Mutations in a Designed Binder for a Bdellovibrio CBS Domain-Containing Protein

The target is a CBS domain-containing protein from unclassified Bdellovibrio, and the binder is a minibinder of 78 residues.

Target sequence: MAKLARDVMSNNVITVSVGTTLADARQVMERNQIRHLPVLDTDEQIVGVLSQRDLLKNANSYHSRVEDFMSRPVVWMAHDLPLHSAIEKMLDLKISSILVGDEENQLIGIVTTDDLLRLLAQSLDKVPRKQTLSTLFDIESLDEIAYKISQTGI
Starting binder sequence: SEKDKIIKEISNEANKVIDYYMKKAEEEGNYQEYIKKALKYGMERMEELAEEAKDELDEDDVEYLRLRVPLYLVIAID

Co-folded model of the target and the binder:
Amino acid sequence: MAKLARDVMSNNVITVSVGTTLADARQVMERNQIRHLPVLDTDEQIVGVLSQRDLLKNANSYHSRVEDFMSRPVVWMAHDLPLHSAIEKMLDLKISSILVGDEENQLIGIVTTDDLLRLLAQSLDKVPRKQTLSTLFDIESLDEIAYKISQTGI
Amino acid sequence: SEKDKIIKEISNEANKVIDYYMKKAEEEGNYQEYIKKALKYGMERMEELAEEAKDELDEDDVEYLRLRVPLYLVIAID
């Protein structure tokens, strides 16, 4: 049962560029049902991560740019490190996402607290594991757990 | 700091509850039942201790603790 970062990460990471407004970033998060957006500079380097919490704390700044509110520096881990290392780093740094790199230091995924809660929900759920990520937050038992955790704002 | 020490102590106590139920799962099977109990009683223990320390912890500290317990359970399941 020992999992690695690559076993639990979300691939197909959706990003935004510097200059994107908080309003547009919010729409990207809502359309894609995600809560974290890595931010790329003009050289396609990841310079920060914008979270849904950043949007909620700055609701009156929706015309401002993502780079003014994103978290930095960006936190990375290797894809072949154990899942517990990701969790320990999240807890120690009080962060809700870690970027995953390959051997060539290219972005291949992101590990989020949402991903980890999804794993926990699978362990608690009697329904087959055919459910998509978006439906995990719709099931009643997961909704109760996720609601309590969402009160943290992480 | 003193706040960080209190948070660590509360986390350790909640983790003991989780460890207890996960050990029961290893001994008896019934993994889903014991994982649910681990989460439920681990969270309850954390909330009890956070309430006892409410004069030393702010709301952000308690929100952090509410995340920490289920994440530790993910480690324990793994």

All structures and all effects on binding described here come from a structure prediction model; none has been measured in a laboratory.

The first variant is I35M, in helix 2 of the binder. It is computed to be favorable, so Met35 is carried forward and this design becomes the current lead. In the starting design, Ile35 rests against target Leu124, and Met35 makes the same contact. The swap keeps the side chain nonpolar while making it longer and more flexible, which may suit this spot, but the contacts themselves do not explain the gain.

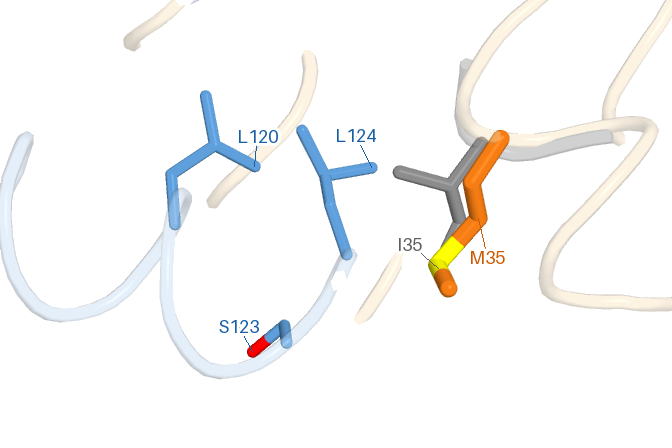
Close-up of I35M, with the old side chain in gray, the new one in orange, and target residues Leu120, Ser123 and Leu124 in blue. Dashes in these pictures mark polar contacts in a single prediction; only those that persist from model to model count as bonds in the text.

Next comes R68E, in helix 3 of the binder, which reverses the charge of the side chain. The mutation is predicted to be neutral, and the current lead stays as it is. Arg68 lies against target Leu91, and Glu68 does too, while the binder's Tyr64 picks up an added contact with that same leucine. Both side chains are long enough to cover Leu91 and carry a charge that can stay in water, which is probably why the sign of the charge matters little here.

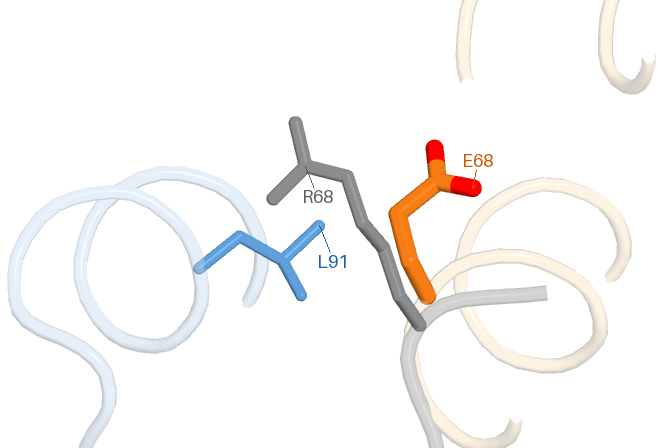
Close-up of R68E, showing the old and new side chains beside target residue Leu91.

The following variant, Y64F, takes a single hydroxyl group off a helix 3 residue of the binder. It is predicted to bind more tightly than the current lead and replaces it, so the lead now carries both Met35 and Phe64. Tyr64 uses its side chain to hydrogen-bond to the backbone of target Leu91 and also lies along target Lys94. Phe64 gives up the hydrogen bond, keeps Lys94 and gains target Ile154. A likely reading is that a less polar ring is better suited to the greasy contact with Ile154, and that this outweighs the lost bond. Elsewhere, binder Leu39 now touches target Ser141 and binder Glu63 reaches target Lys148, while binder Glu47 comes near target Glu144, a pairing of like charges that should not help.

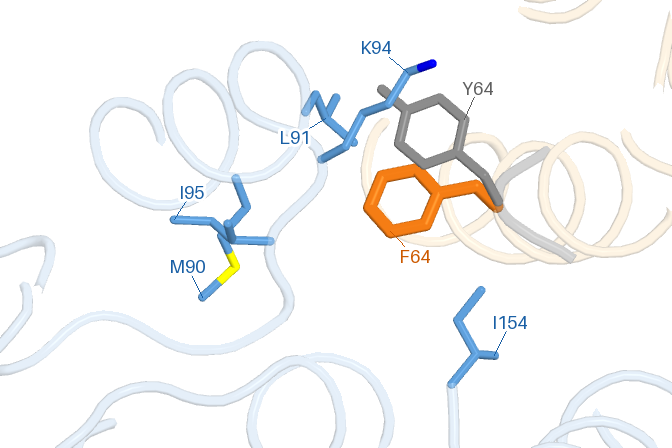
Close-up of Y64F, with target residues Met90, Leu91, Lys94, Ile95 and Ile154 drawn around the ring.

K36Y exchanges a lysine in helix 2 of the binder for a tyrosine. This variant is predicted to bind more weakly, and the lead is kept. Lys36 lies over target Leu124. Tyr36 holds that contact, adds target Val127 and Ile139, and hydrogen-bonds through its side chain to the backbone of Leu124. On paper that is a richer set of contacts, so the local picture does not account for the loss. One possible cost is nearby: binder Leu39 leaves target Ser141 and binder Met43 leaves target Ile145, perhaps because the bulky ring disturbs how helix 2 settles.

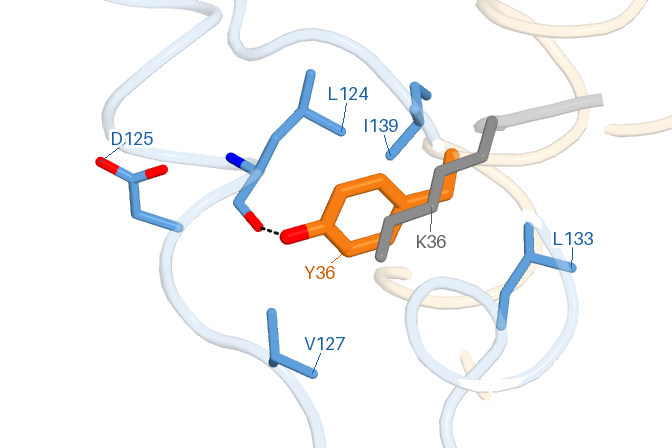
Close-up of K36Y, with target residues Leu124, Asp125, Val127, Leu133 and Ile139.

Q32W places a large aromatic residue near the start of helix 2 in the binder. It is predicted to be strongly deleterious, and the lead does not change. Gln32 hydrogen-bonds through its side chain to the backbone of target Leu124 and rests on target Lys126. With Trp32, the model no longer settles on a binding arrangement it can trust, so there are no new contacts to interpret. The plainest inference is that the site has no room for so much bulk.

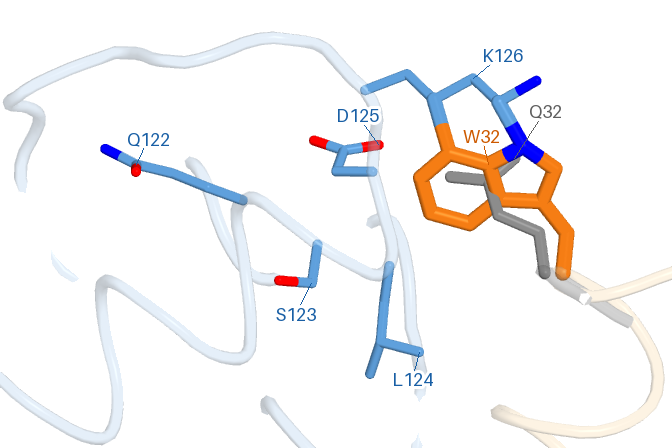
Close-up of Q32W, with target residues Gln122, Ser123, Leu124, Asp125 and Lys126.

M43F also falls in helix 2 of the binder, and trades a flexible nonpolar side chain for a rigid aromatic one. The change is computed to be neutral, leaving the lead in place. Met43 touches target Ile145; Phe43 covers Ile145 and extends to target Lys148 and Ile149. Around it, binder Lys36 and Lys40 gain contacts, while binder Leu39 loses Ser141 and binder Glu63 loses Lys148. The local gains and the losses nearby may roughly cancel, and either nonpolar side chain seems acceptable against this isoleucine.

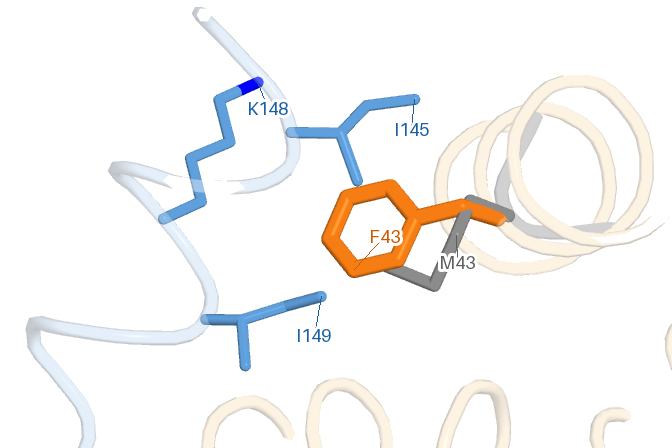
Close-up of M43F, with target residues Ile145, Lys148 and Ile149.

L71V shortens a nonpolar side chain in the binder's helix 3. This small-looking mutation is predicted to bind far more weakly, so Leu71 stays. Leu71 sits against target Leu91 and Leu116. Val71 still meets both and even adds target Ile87, but its neighbors rearrange: binder Val74 trades target Leu120 for Leu116, and binder Glu63 and Arg66 both come away from target Lys148. Valine is just as greasy but smaller, so the likely problem is that it fills the space less completely.

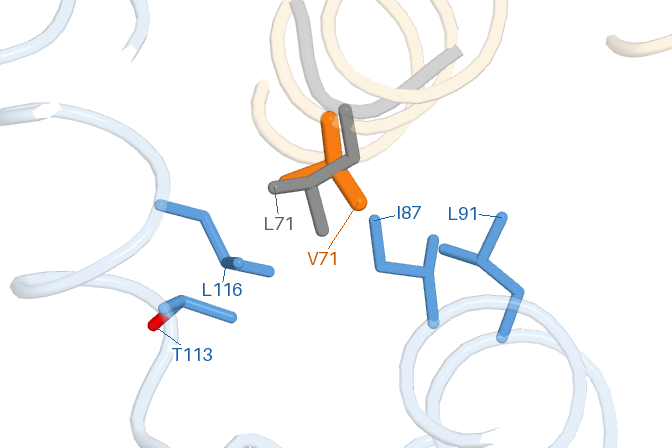
Close-up of L71V, with target residues Ile87, Leu91, Thr113 and Leu116.

F64W returns to the helix 3 position now held by phenylalanine and tests a larger aromatic. It is predicted to be neutral, and Phe64 remains in the lead. Phe64 contacts target Lys94 and Ile154; Trp64 keeps both and adds target Ile95. The extra contact brings no computed benefit. Taken with the earlier change from tyrosine, this suggests that a broad, mostly nonpolar ring is what counts here, and that extra size adds little.

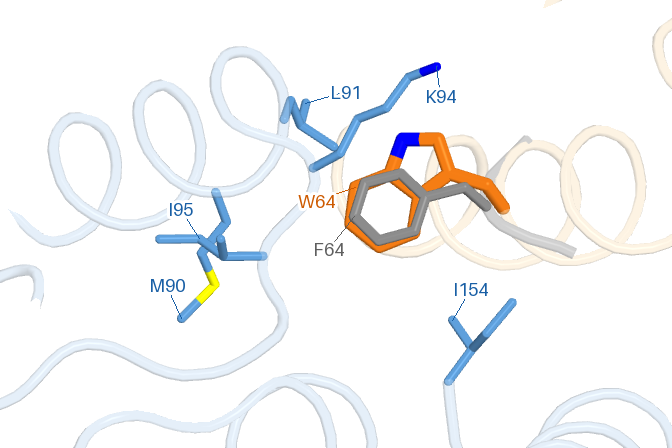
Close-up of F64W, with target residues Met90, Leu91, Lys94, Ile95 and Ile154.

L67Q puts a polar amide in place of a leucine in helix 3 of the binder. The variant is computed to be highly unfavorable, and the lead stands. Leu67 rests on target Thr113 and Leu117. Gln67 leaves both and touches target Ile154 instead, while binder Leu71 moves onto Thr113 and binder Leu39 loses its contacts with target Ser141 and Leu142. A polar side chain probably pays a price for being buried among nonpolar neighbors, and here it does not hold the original contacts either.

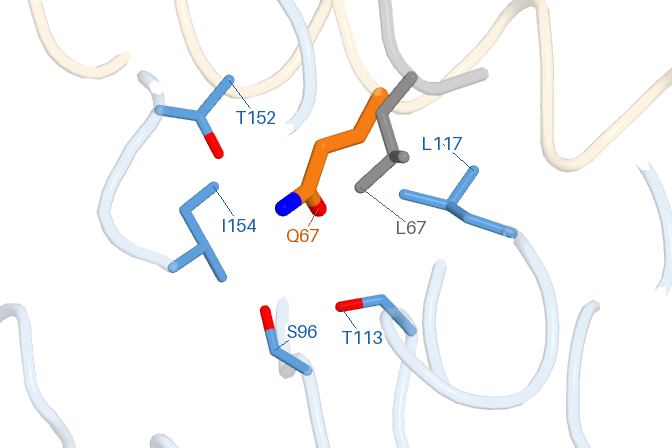
Close-up of L67Q, with target residues Ser96, Thr113, Leu117, Thr152 and Ile154.

L71E goes back to Leu71 in the binder's helix 3, this time introducing a negative charge. It is predicted to be severely deleterious, and Leu71 is retained. The leucine's partners are target Leu91 and Leu116, both nonpolar. With Glu71, the model offers no binding arrangement firm enough to read contacts from. A charge facing two leucines has nothing to pair with and would lose its water, which is the probable reason.

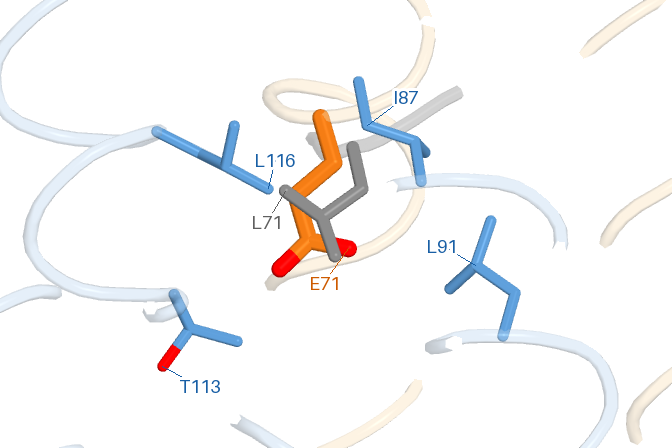
Close-up of L71E, with target residues Ile87, Leu91, Thr113 and Leu116.

R68I replaces the helix 3 arginine of the binder with a branched nonpolar residue. This variant is predicted to bind much more weakly, and Arg68 is kept. In the current lead, Arg68 lies on target Leu91 and its side chain hydrogen-bonds to the backbone of that residue. Ile68 contacts target Met90 and Leu91 without the hydrogen bond, and the whole binder shifts on the target. Binder Gln32, Lys36 and Leu39 lose contacts with target Lys126, Leu124 and Ser141 respectively. Since glutamate was tolerated here in the earlier lead, the trouble may lie in losing a long, charged side chain.

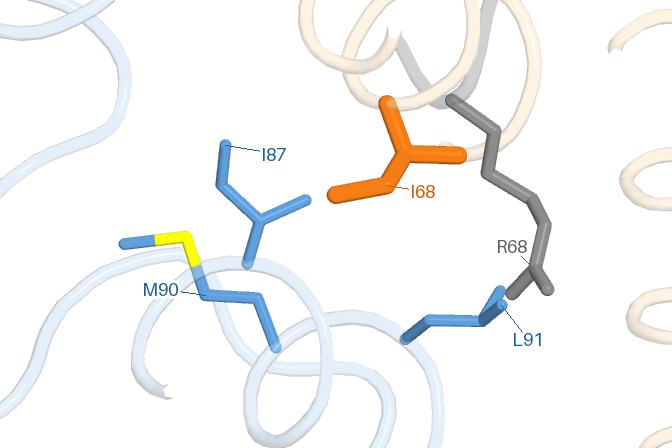
Close-up of R68I, with target residues Ile87, Met90 and Leu91.

K36T brings a short polar residue to the helix 2 position of the binder where tyrosine was tried before. The mutation is computed to be unfavorable, so Lys36 stays. Lys36 lies over target Leu124, whereas Thr36 makes only marginal contact with target Leu124 and Ile139. The close approach of binder Glu47 to target Glu144 also disappears, yet this relief does not rescue the design. Threonine is probably too short to cover Leu124 as the long lysine chain does.

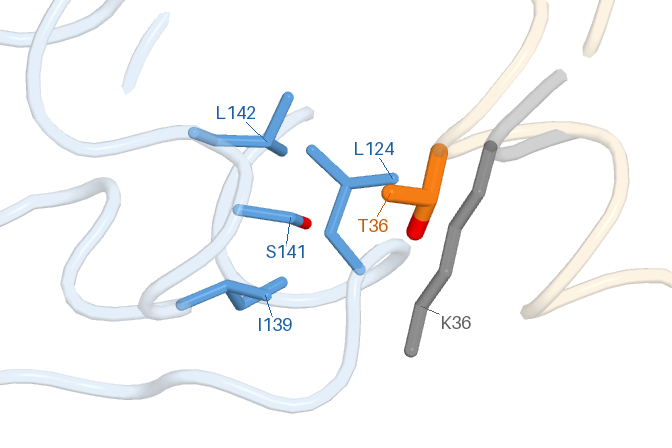
Close-up of K36T, with target residues Leu124, Ile139, Ser141 and Leu142.

Q32K revisits helix 2 of the binder with a flexible, positively charged side chain. It is predicted to be neutral, and Gln32 remains in the lead. Gln32 hydrogen-bonds through its side chain to the backbone of target Leu124 and touches target Lys126. Lys32 gives up the hydrogen bond, keeps Lys126 and adds target Val127. Two positive charges close together are not ideal, but a slender chain at the edge of the target can probably keep its charge in water, and the hydrogen bond appears dispensable.

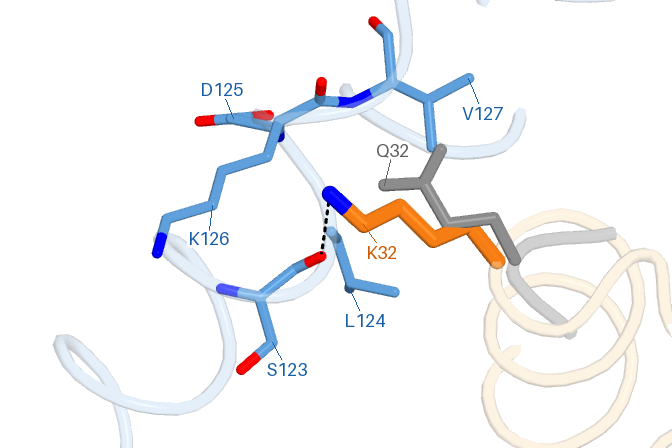
Close-up of Q32K, with target residues Ser123, Leu124, Asp125, Lys126 and Val127.

D78I changes the final residue of the binder, which lies in a loop, from acidic to nonpolar. The result is predicted to bind more weakly than the lead, which is unchanged. Asp78 touches target Ala2 and hydrogen-bonds through its side chain to the backbone of target Lys3. Ile78 drops both and turns to target Leu83 and His84. Binder Glu63 also loses Lys148, and binder Leu67 swaps Leu117 for Ile154. The new nonpolar contacts evidently do not make up, in the model, for what is lost, and the missing hydrogen bond is a reasonable suspect.

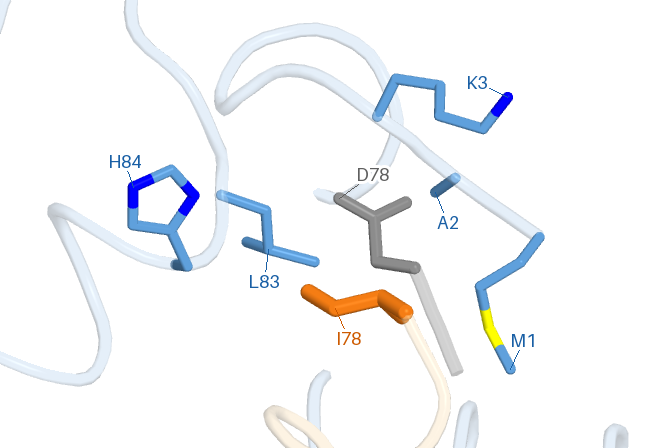
Close-up of D78I, with target residues Met1, Ala2, Lys3, Leu83 and His84.

I75N sets a polar amide into the binder's helix 3. This mutation is predicted to be deleterious, and Ile75 stays. Ile75 lies on target His84 and Ile87, and Asn75 touches the same two residues, so a list of partners alone would miss the difference. The likely cause is polarity: asparagine gains little from resting against Ile87. Farther away, binder Lys36 loses target Leu124 and binder Glu63 loses target Lys148.

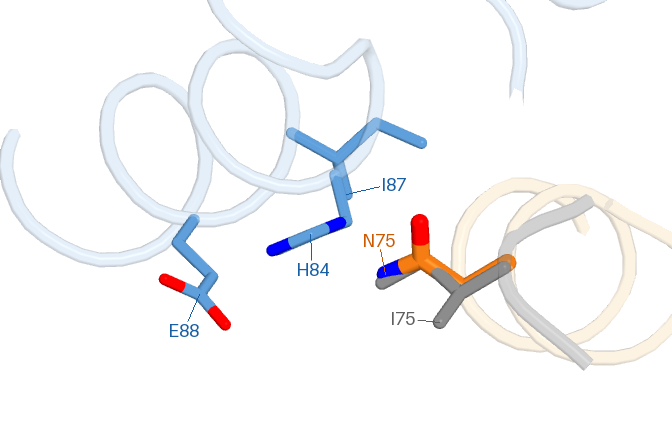
Close-up of I75N, with target residues His84, Ile87 and Glu88.

R68F tries an aromatic ring at the helix 3 position of the binder already tested with glutamate and isoleucine. It is computed to be strongly unfavorable, and the lead keeps Arg68. Phe68 still covers target Leu91 but lacks arginine's side-chain hydrogen bond to that residue's backbone. Binder Asp61 forms a new salt bridge with target Lys94, and this does not offset the loss. Like isoleucine, phenylalanine takes a charge away from this position, which fits the idea that it favors a side chain at ease with water.

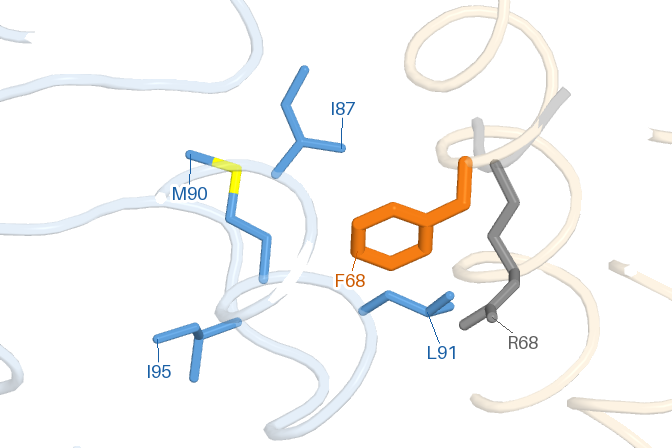
Close-up of R68F, with target residues Ile87, Met90, Leu91 and Ile95.

L39Q swaps a leucine for a polar amide in helix 2 of the binder. The variant is predicted to bind far more weakly, and Leu39 is retained. Leu39 rests on target Ser141 and Leu142. Gln39 loses both and only grazes target Leu120, Leu136 and Phe137, while binder Glu63 and Leu67 let go of target Thr152 and Thr113. An amide among largely nonpolar residues is a poor match, which is the likely source of the penalty.

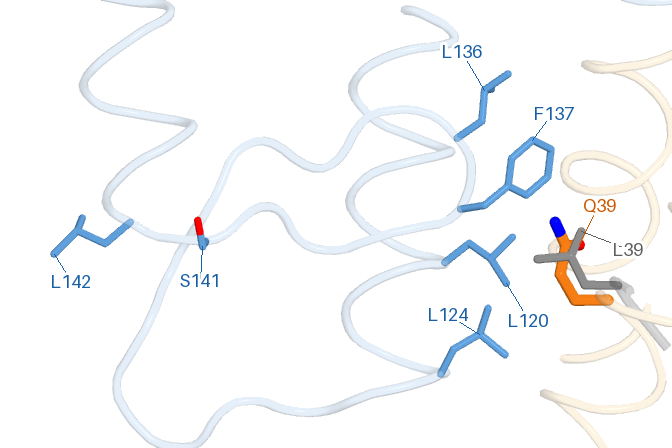
Close-up of L39Q, with target residues Leu120, Leu124, Leu136, Phe137, Ser141 and Leu142.

E63P introduces a proline into helix 3 of the binder. It is predicted to be neutral, and Glu63 stays in the lead. Glu63 contacts target Lys148 and Thr152; Pro63 leaves Lys148, keeps Thr152 and adds target Ile154, while binder Leu67 gains target Ile149 and Ile154. Proline often disrupts helices, so the even result is somewhat surprising. The added nonpolar contacts may balance the loss of an acidic side chain beside Lys148.

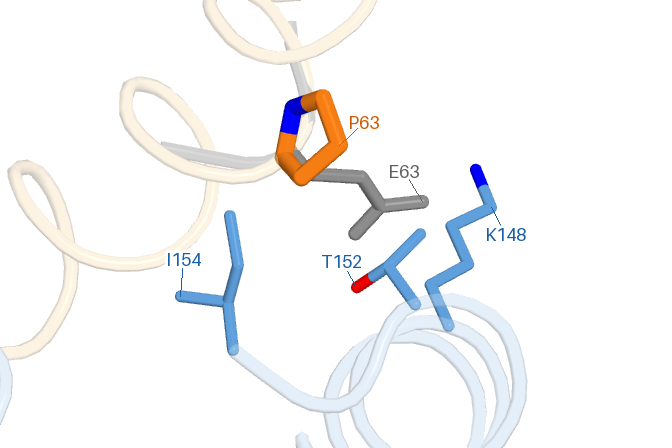
Close-up of E63P, with target residues Lys148, Thr152 and Ile154.

D78L tests another nonpolar residue at the end of the binder. It is computed to be unfavorable, and Asp78 is kept. Leu78 contacts target Lys3, Leu83 and His84, but it loses target Ala2 and the side-chain hydrogen bond to the backbone of Lys3. As with isoleucine, more nonpolar contact comes with a weaker prediction, consistent with a role for the acidic, hydrogen-bonding side chain.

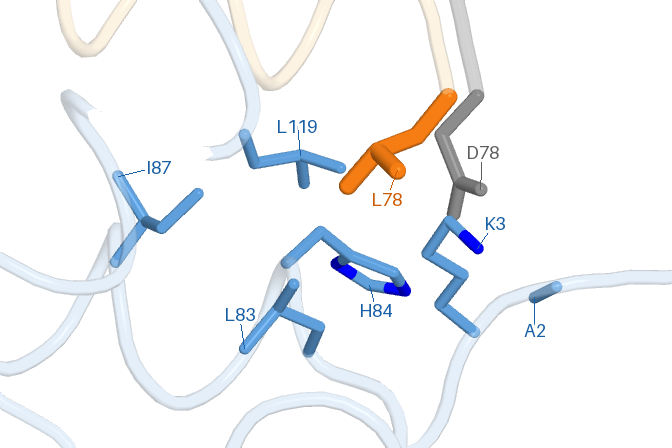
Close-up of D78L, with target residues Ala2, Lys3, Leu83, His84, Ile87 and Leu119.

The best design overall is therefore the one carrying I35M/Y64F, which is predicted to bind much more tightly than the starting design.

Final binder sequence: SEKDKIIKEISNEANKVIDYYMKKAEEEGNYQEYMKKALKYGMERMEELAEEAKDELDEDDVEFLRLRVPLYLVIAID

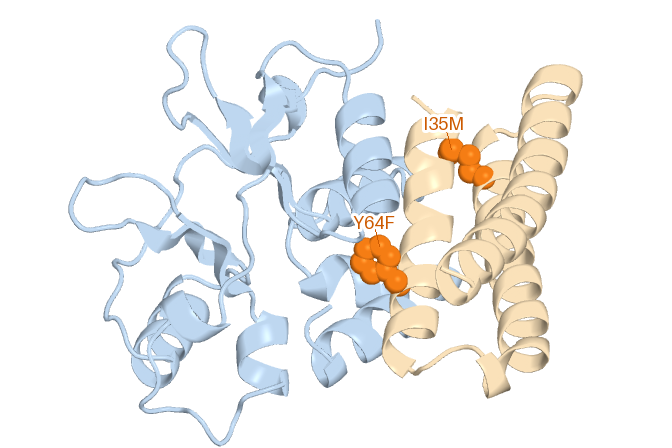
The whole final complex, with the target in pale blue, the binder in pale orange, and the side chains that differ from the start as orange spheres.

What the predictions favor for this target is a nonpolar core with polar residues around it. The core is carried by binder Leu67, Leu71 and Ile75 in helix 3 and Leu39 in helix 2, which face target residues such as Leu91, Leu116, Leu117, Ile87 and Leu142. Each of these positions wants a nonpolar side chain, since every polar or charged replacement tried there is predicted to weaken binding. Position 71 is also demanding about size, because even valine is costly.

Position 64 favors a broad aromatic ring against target Lys94 and Ile154. Phenylalanine is predicted to improve on tyrosine, and tryptophan to match phenylalanine. Position 35 favors methionine over isoleucine beside target Leu124, though the reason is unclear. Position 43 accepts methionine or phenylalanine.

The rim follows other rules. Position 68 favors a long, charged side chain over target Leu91: isoleucine and phenylalanine are both heavily penalized, while glutamate is tolerated, although it was tested before Phe64 was in place. Position 36 favors lysine over both tyrosine and threonine. Position 32 accepts glutamine or lysine but not tryptophan, and position 78 favors aspartate, whose side chain can hydrogen-bond to the backbone of target Lys3. Position 63 is permissive, at least toward proline.

The main things to avoid are polar groups in the core, nonpolar replacements at positions 68 and 78, and bulky aromatics at positions 32 and 36. It is also unwise to judge a mutation by how many neighbors it touches, since several variants here gain contacts and are still predicted to bind more weakly.